Mutations in a minibinder for a crayfish zinc finger protein 853-like target

Target, zinc finger protein 853-like from Procambarus clarkii (possibly a single domain): MEEQVAVLVEQPNFGEIKDLKKSGLLYMAKKLNLTVSRRMLKGQLVRVIVTHLVEEEKLDEEWLEELEEESSDQLAILKLEIESKLEMAKLEAAKQRLEMQNHQKQLELEIQQQMLEAQNQQKQLEIEAQNQQKQVELEAQSRRIEAQL

Starting binder, 70 residues: QNEEEEESFDELSYYEMQVLKNFKQSLAEIYKEMKEIIDDTNLNESALELLREQLREALEEFIEDLRAEQ

Folding the sequences together gives this model.
Amino acid sequence: MEEQVAVLVEQPNFGEIKDLKKSGLLYMAKKLNLTVSRRMLKGQLVRVIVTHLVEEEKLDEEWLEELEEESSDQLAILKLEIESKLEMAKLEAAKQRLEMQNHQKQLELEIQQQMLEAQNQQKQLEIEAQNQQKQVELEAQSRRIEAQL
Amino acid sequence: QNEEEEESFDELSYYEMQVLKNFKQSLAEIYKEMKEIIDDTNLNESALELLREQLREALEEFIEDLRAEQ
């Protein structure tokens, strides 16, 4: 890397500068006495280096124009990719919301079924209690009739 | 009016909070993936600002949609 950057400082090549990793770009900027930061993006570092070299007449101004055009095309592609990923995330979220709604409806129906079953059991117990009471009354009435005879 | 509608205007249900949590996680994954692309190409700082803005707007819009459907 250091040997590659040393050659690029003396014989600048636009394509090779663009292909450097961030560490190489930082090293090259330092060799050129440029003020840069590790927080800068690769694109920012490339622009600073290429701009400086064009100003020193070590690179043709045409390469700075090429950098701007390429960045514009890449940004348009990036925007489309972000939009596509967001649409996919929104569709997944919509699917989850529908599944949630269906699950809630299923639970409500199950609760309603349990309540209806409990009501039917209560009615059945009431009918059985009424039948037992009627049987007791009929037996008591039979005893009264027999006692009168 | 159903009792569910009246009690949850500012509080999302448990399930809606899970959907929101999952959506936020998806946005975080998108940020990570796209930031790696930005870092590996010669894009400038405006690309990172575009990414952050679009994700923020998507989140705000999603939260508004969740609240409107209650």

The binder's two helices lie along a helical stretch of the target running from Leu75 to Met100. The loop joining them sits near target Lys18, Leu41 to Gln44, Ser71 and Gln74. All structures and outcomes here are computed, and none has been measured in the laboratory.

1. Ile38Trp/Asp40Tyr/Leu55Ser is expected to bind far more weakly than the starting design, and yields no reliable complex. Originally, Ile38 and Leu55 cover target Leu78 and Leu86, while Asp40 makes a backbone hydrogen bond to target Lys42. Crowding at the end of helix 1 or lost hydrophobic contact on helix 2 could be responsible.

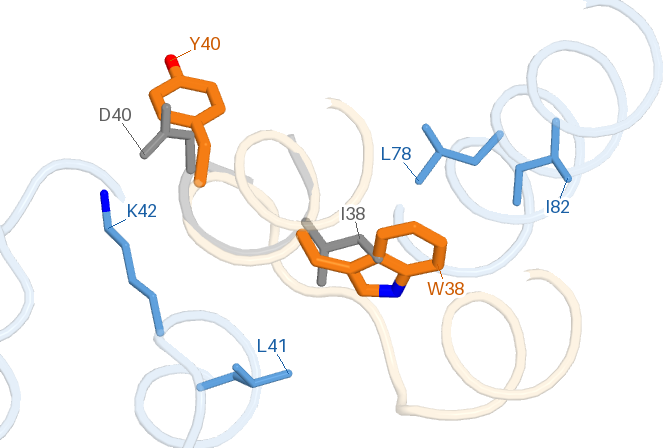
Ile38Trp and Asp40Tyr near target Lys42 and Leu78, with old side chains gray, new ones orange and target residues blue. Only one of the repeated predictions is pictured each time, with dashes for its possible hydrogen bonds; a bond that most other predictions lack is treated as absent in the text.

2. Thr41Ser/Asn44Asp computes as positive for binding and becomes the current lead. Loop position 41 still only grazes the target, but Asp44 now rests against target Gln44, and binder Asn42 gains a backbone hydrogen bond to target Gln74. The loop may seat better, though neither mutation can be credited alone.

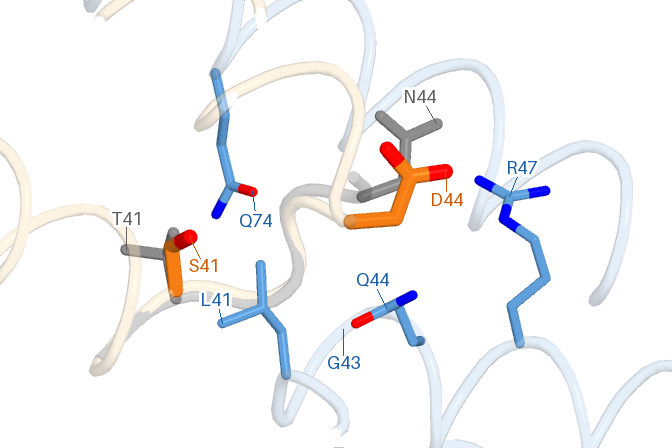
Thr41Ser and Asn44Asp near target Gly43, Gln44 and Gln74.

3. The Asp65Tyr complex is predicted to be about as tight as the current lead, which is retained. On helix 2, Tyr65 lies against target Arg97, which Asp65 hardly reaches, and both it and binder Leu66 make backbone hydrogen bonds to that arginine. Binder Glu69 loses its salt bridge there, possibly offsetting the gains.

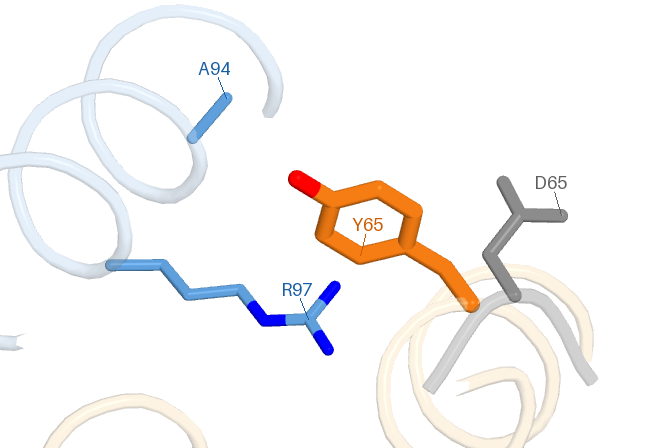
Asp65Tyr beside target Ala94 and Arg97.

4. One would expect Glu16Asp to bind about as tightly as the current lead, and it is not kept. Glu16, on helix 1, has no lasting target contact in the lead, whereas Asp16 forms a salt bridge with target Arg97. An exposed ion pair may add little because water competes for both charges.

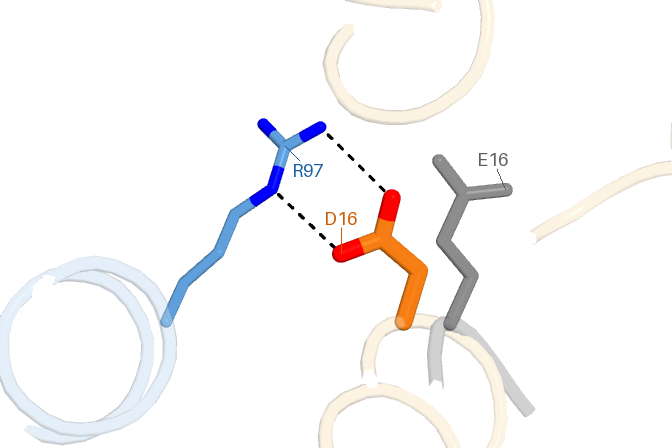
Asp16, from Glu16Asp, beside target Arg97.

5. For Asn42Phe, the computed effect on binding is positive, making it the current lead. Asn42 touches target Lys18 and makes a backbone hydrogen bond to Gln74. Phe42 keeps both, extends across target Leu67, Glu70 and Gln74, and adds a backbone hydrogen bond to Ser71. The ring probably buries the leucine and the nonpolar stems of the surrounding polar side chains.

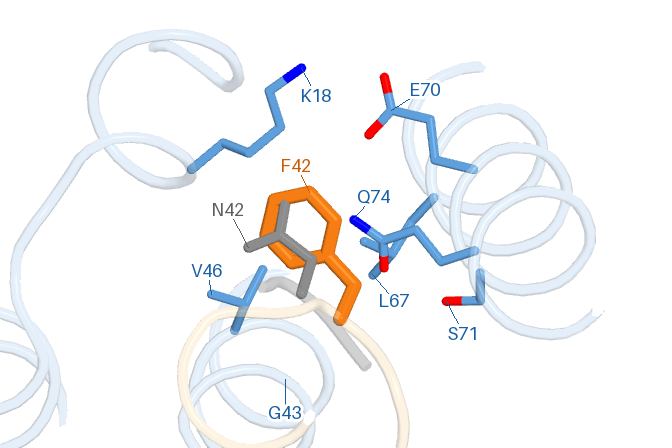
Asn42Phe among target Lys18, Leu67, Glu70, Ser71 and Gln74.

6. Asn22Gln gives a complex modelled to be about as tight as the current lead, and is set aside. Both amides hydrogen-bond from helix 1 to target Gln96, so the extra length appears immaterial.

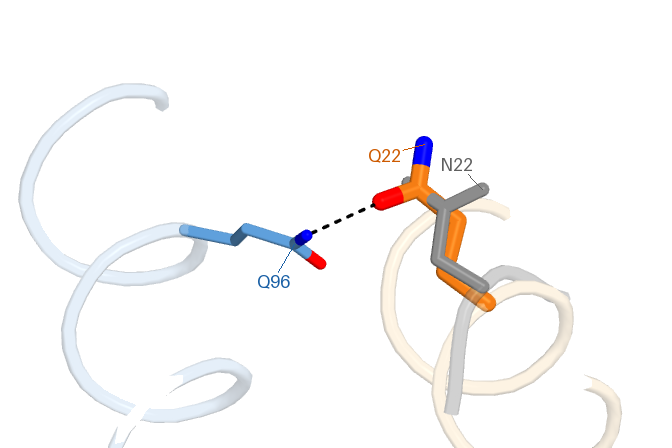
Asn22Gln beside target Gln96.

7. Glu11Asn/Glu16Asn/Val19Ser is expected to match the current lead, which stays. Positions 11 and 16 lack persistent contacts before and after. Val19 rests against target Gln96 and Arg97, while Ser19 only brushes Arg97. Binder Leu12 and Leu48 also release target Gln104 and Leu41, suggesting that these contacts contribute little.

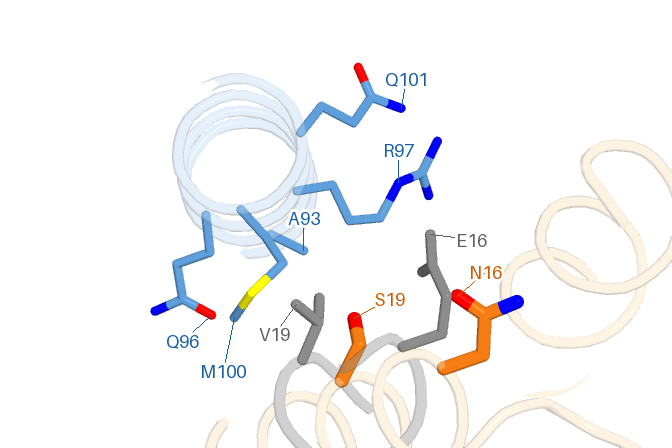
Val19Ser and Glu16Asn near target Gln96, Arg97 and Met100.

8. Asp10Glu/Phe42Asn/Gln54Phe computes as negative for binding and is dropped. Position 10 stays clear of the target, and Phe54 extends the helix 2 contact from target Ile82 to Glu83 and Leu86. Asn42 keeps the backbone hydrogen bonds and adds a hydrogen bond to target Glu70, but covers less of the site. Given candidate 5, losing the ring is the likeliest cause.

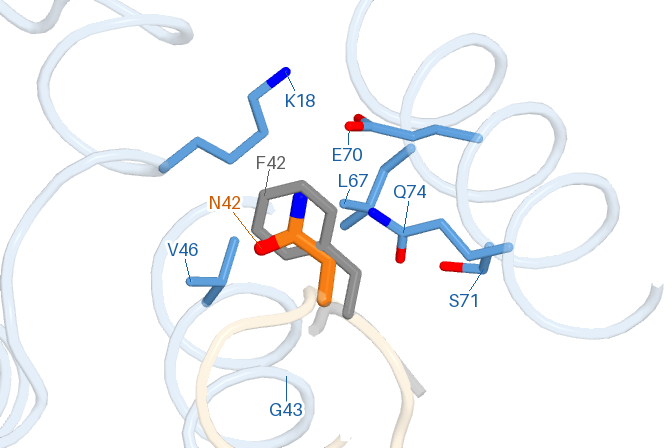
Phe42Asn among target Lys18, Leu67, Glu70 and Gln74.

9. The Phe23Leu/Phe42Leu/Asp44Thr complex is predicted to be tighter than the current lead, and all three mutations are carried forward. Leu42 preserves the phenylalanine's contacts and also reaches target Val46. On helix 1, Leu23 keeps target Ala89 but gives up Lys90, and Thr44 touches target Gln44 more lightly than Asp44 does. A branched side chain may fit the loop's pocket better, although its effect is not isolated.

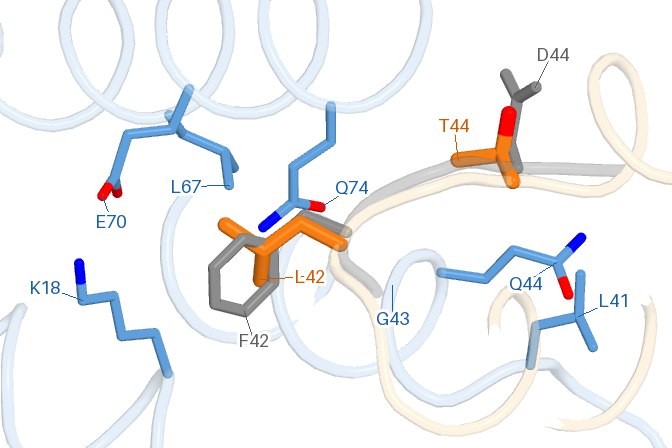
Phe42Leu and Asp44Thr near target Lys18, Gln44, Leu67 and Gln74.

10. One would expect Tyr15Leu/Leu42Tyr/Asp65Tyr to bind more weakly than the current lead, which stands. Position 15 still meets target Met100, and Tyr65 engages target Ala94 and Arg97. Tyr42 retains the leucine's contacts and adds hydrogen bonds to target Lys18 and Arg47, but binder Ser41 loses its backbone bond to target Gly43. Since Asp65Tyr was neutral earlier, a poorer fit of the polar-tipped ring at 42 is one possible cause.

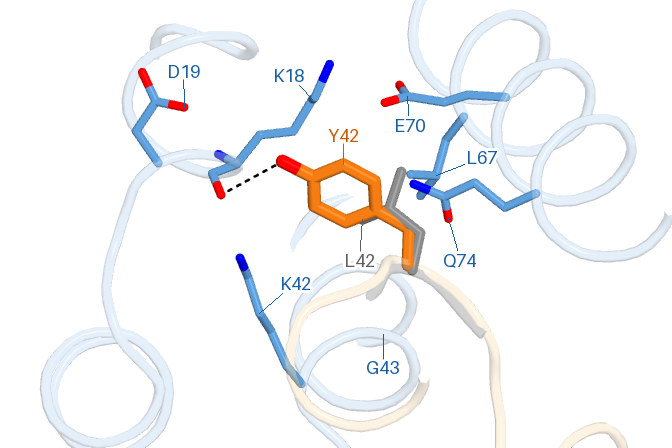
Leu42Tyr among target Lys18, Gly43, Leu67 and Glu70.

11. Glu16Tyr/Asp65Glu is computed to be strongly negative for binding and is discarded. Neither new side chain holds a target contact, and the originals make little or none. Elsewhere, helix 1 gains some contacts, but Leu23 loses target Ala89 and Met34 loses target Glu81 and Lys85. The helix may shift, though the local contacts do not explain why.

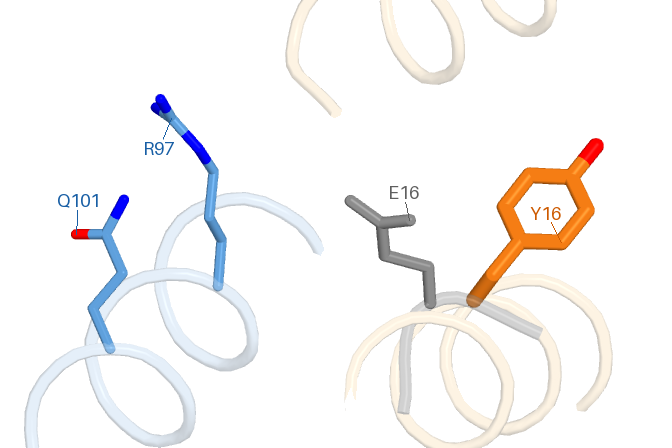
Glu16Tyr near target Arg97 and Gln101.

12. Ser41Asn/Leu42Ser/Leu66Trp forms a complex predicted to be much looser than the current lead, and is not adopted. Trp66 meets target Arg97 as Leu66 does. Ser42 leaves the pocket and takes over the backbone bond to target Gly43 from position 41, while binder Leu43 loses target Leu75 and Leu78. Without a sizeable hydrophobic anchor, the loop seems to slip out of register.

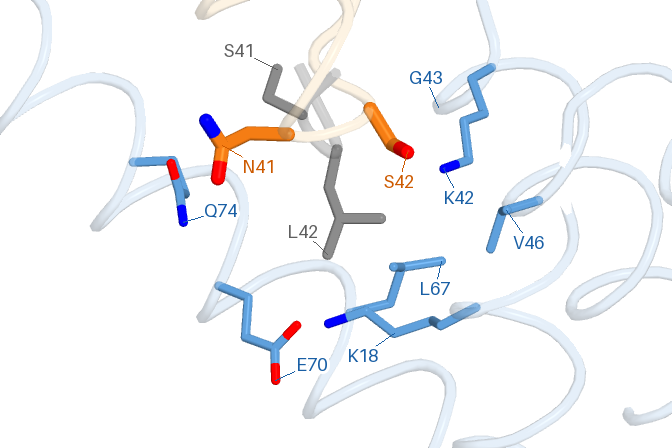
Leu42Ser and Ser41Asn near target Lys42, Gly43 and Gln74.

13. Ile38Phe is expected to bind more weakly than the current lead, which is kept. Phe38 maintains the helix 1 contact with target Leu78 and adds target Leu41, with no reported contact lost. The contacts therefore do not explain the decline, but an aromatic ring may fit this space less comfortably than isoleucine.

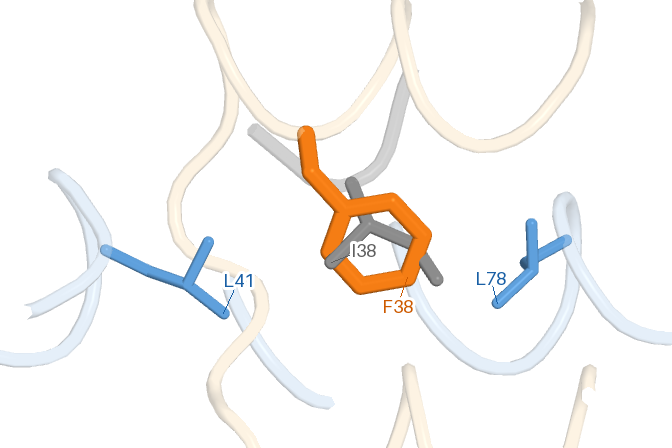
Ile38Phe beside target Leu41 and Leu78.

14. For Ile30Tyr/Met34Leu/Leu42Arg, the computed effect on binding is strongly negative, leaving the current lead in place. No dependable binding arrangement emerges. In the lead, Ile30 meets target Lys85 and Met34 spans target Leu78, Glu81, Ile82 and Lys85. Reshaping that helix 1 surface could be harmful, as could placing a positive charge at 42 beside target Lys18.

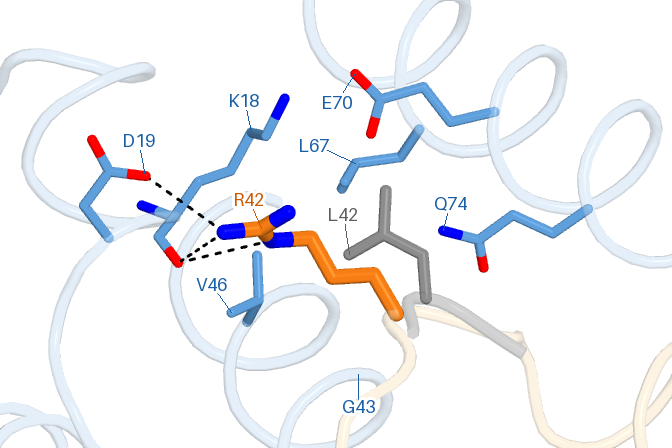
Leu42Arg among target Lys18, Leu67, Glu70 and Gln74.

15. The Leu23Phe/Leu27Glu/Asp40Pro complex is modelled as far weaker than the current lead, with uncertain geometry, and is dropped. Phe23, facing target Ala89, was tolerated in earlier leads, so the other mutations are likelier causes. Glu27 puts a charge where leucine skims target Leu86, and Pro40 may distort the end of helix 1 near target Lys42.

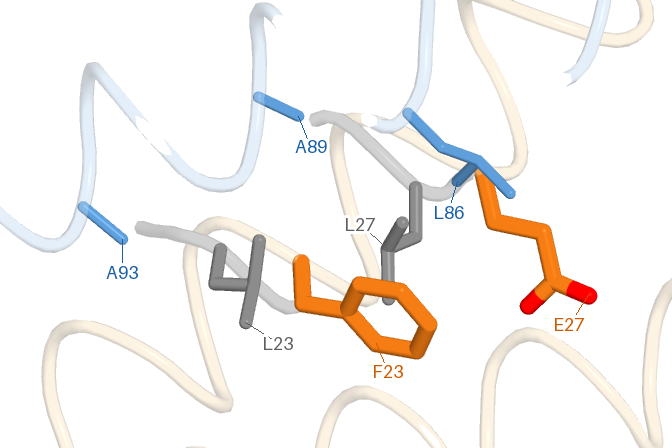
Leu23Phe and Leu27Glu, overlaid on the earlier design's pose, near target Leu86, Ala89 and Ala93.

16. One would expect Ile38His/Leu51Ala/Phe62Val to bind far more weakly than the current lead, so it is not kept. The original side chains cover target Leu78, Ile82 and Ala93, respectively, and the variant cannot be placed reliably. Making one more polar and shrinking the others probably removes hydrophobic support from both helices.

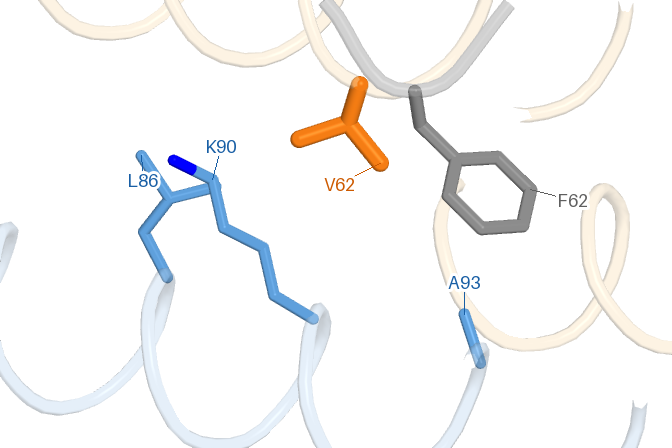
Phe62Val near target Leu86, Lys90 and Ala93.

17. Tyr15Gln computes as roughly flat for binding, and the current lead remains. Gln15 touches target Met100 as the tyrosine does, suggesting that this end of helix 1 needs no ring. The distant backbone bond between binder Ser41 and target Gly43 disappears without evident cost.

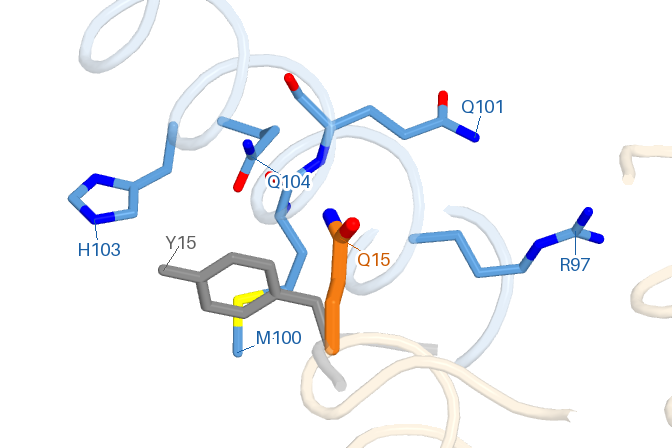
Tyr15Gln near target Arg97, Met100 and Gln104.

18. The Tyr15Asn/Leu43Met complex is predicted to be about as tight as the current lead, and does not replace it. Asn15 still reaches target Met100, and the Ser41 backbone bond is again lost. In the loop, Met43 covers target Gln74, Leu75 and Leu78 just as leucine does, consistent with their similar size and hydrophobicity.

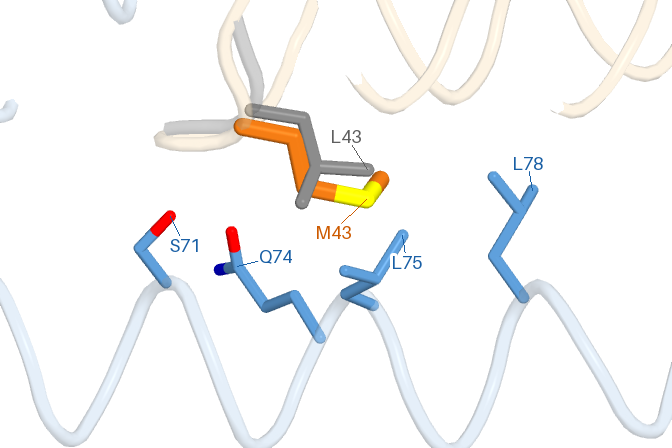
Leu43Met beside target Gln74, Leu75 and Leu78.

The best design overall is candidate 9, which differs from the start by Phe23Leu/Thr41Ser/Asn42Leu/Asn44Thr. It is predicted to bind far better than the starting design, with a confidently modelled interface.

Final binder: QNEEEEESFDELSYYEMQVLKNLKQSLAEIYKEMKEIIDDSLLTESALELLREQLREALEEFIEDLRAEQ

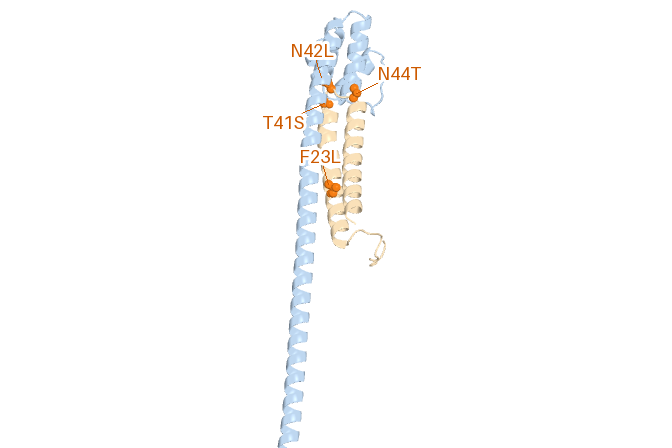
The final complex, with the target pale blue, the binder pale orange and side chains that differ from the start as orange spheres.

The predictions favor a hydrophobic anchor at binder position 42, leucine or phenylalanine, in the pocket around target Lys18, Val46, Leu67, Glu70 and Gln74, with backbone hydrogen bonds to target Ser71 and Gln74. Candidates introducing asparagine, serine, tyrosine or arginine there all fare worse, though each carries other mutations. Binder position 43 accepts leucine or methionine against target Leu75 and Leu78.

Along the helices, the predictions favor keeping binder Met34, Ile38, Leu51, Leu55 and Phe62 over target Leu78, Ile82, Leu86 and Ala93. Only position 38 is tested alone, and it prefers isoleucine to phenylalanine. Binder Glu33, Glu61 and Glu69 border this strip, pairing with target Lys85, Lys90 and Arg97. Binder positions 15 and 22 accept glutamine, and extra bonds to target Arg97 bring no predicted gain. The changes to avoid are aromatic bulk at 38, polar replacements at 42, and combinations that shrink the hydrophobic face or bring charge into it.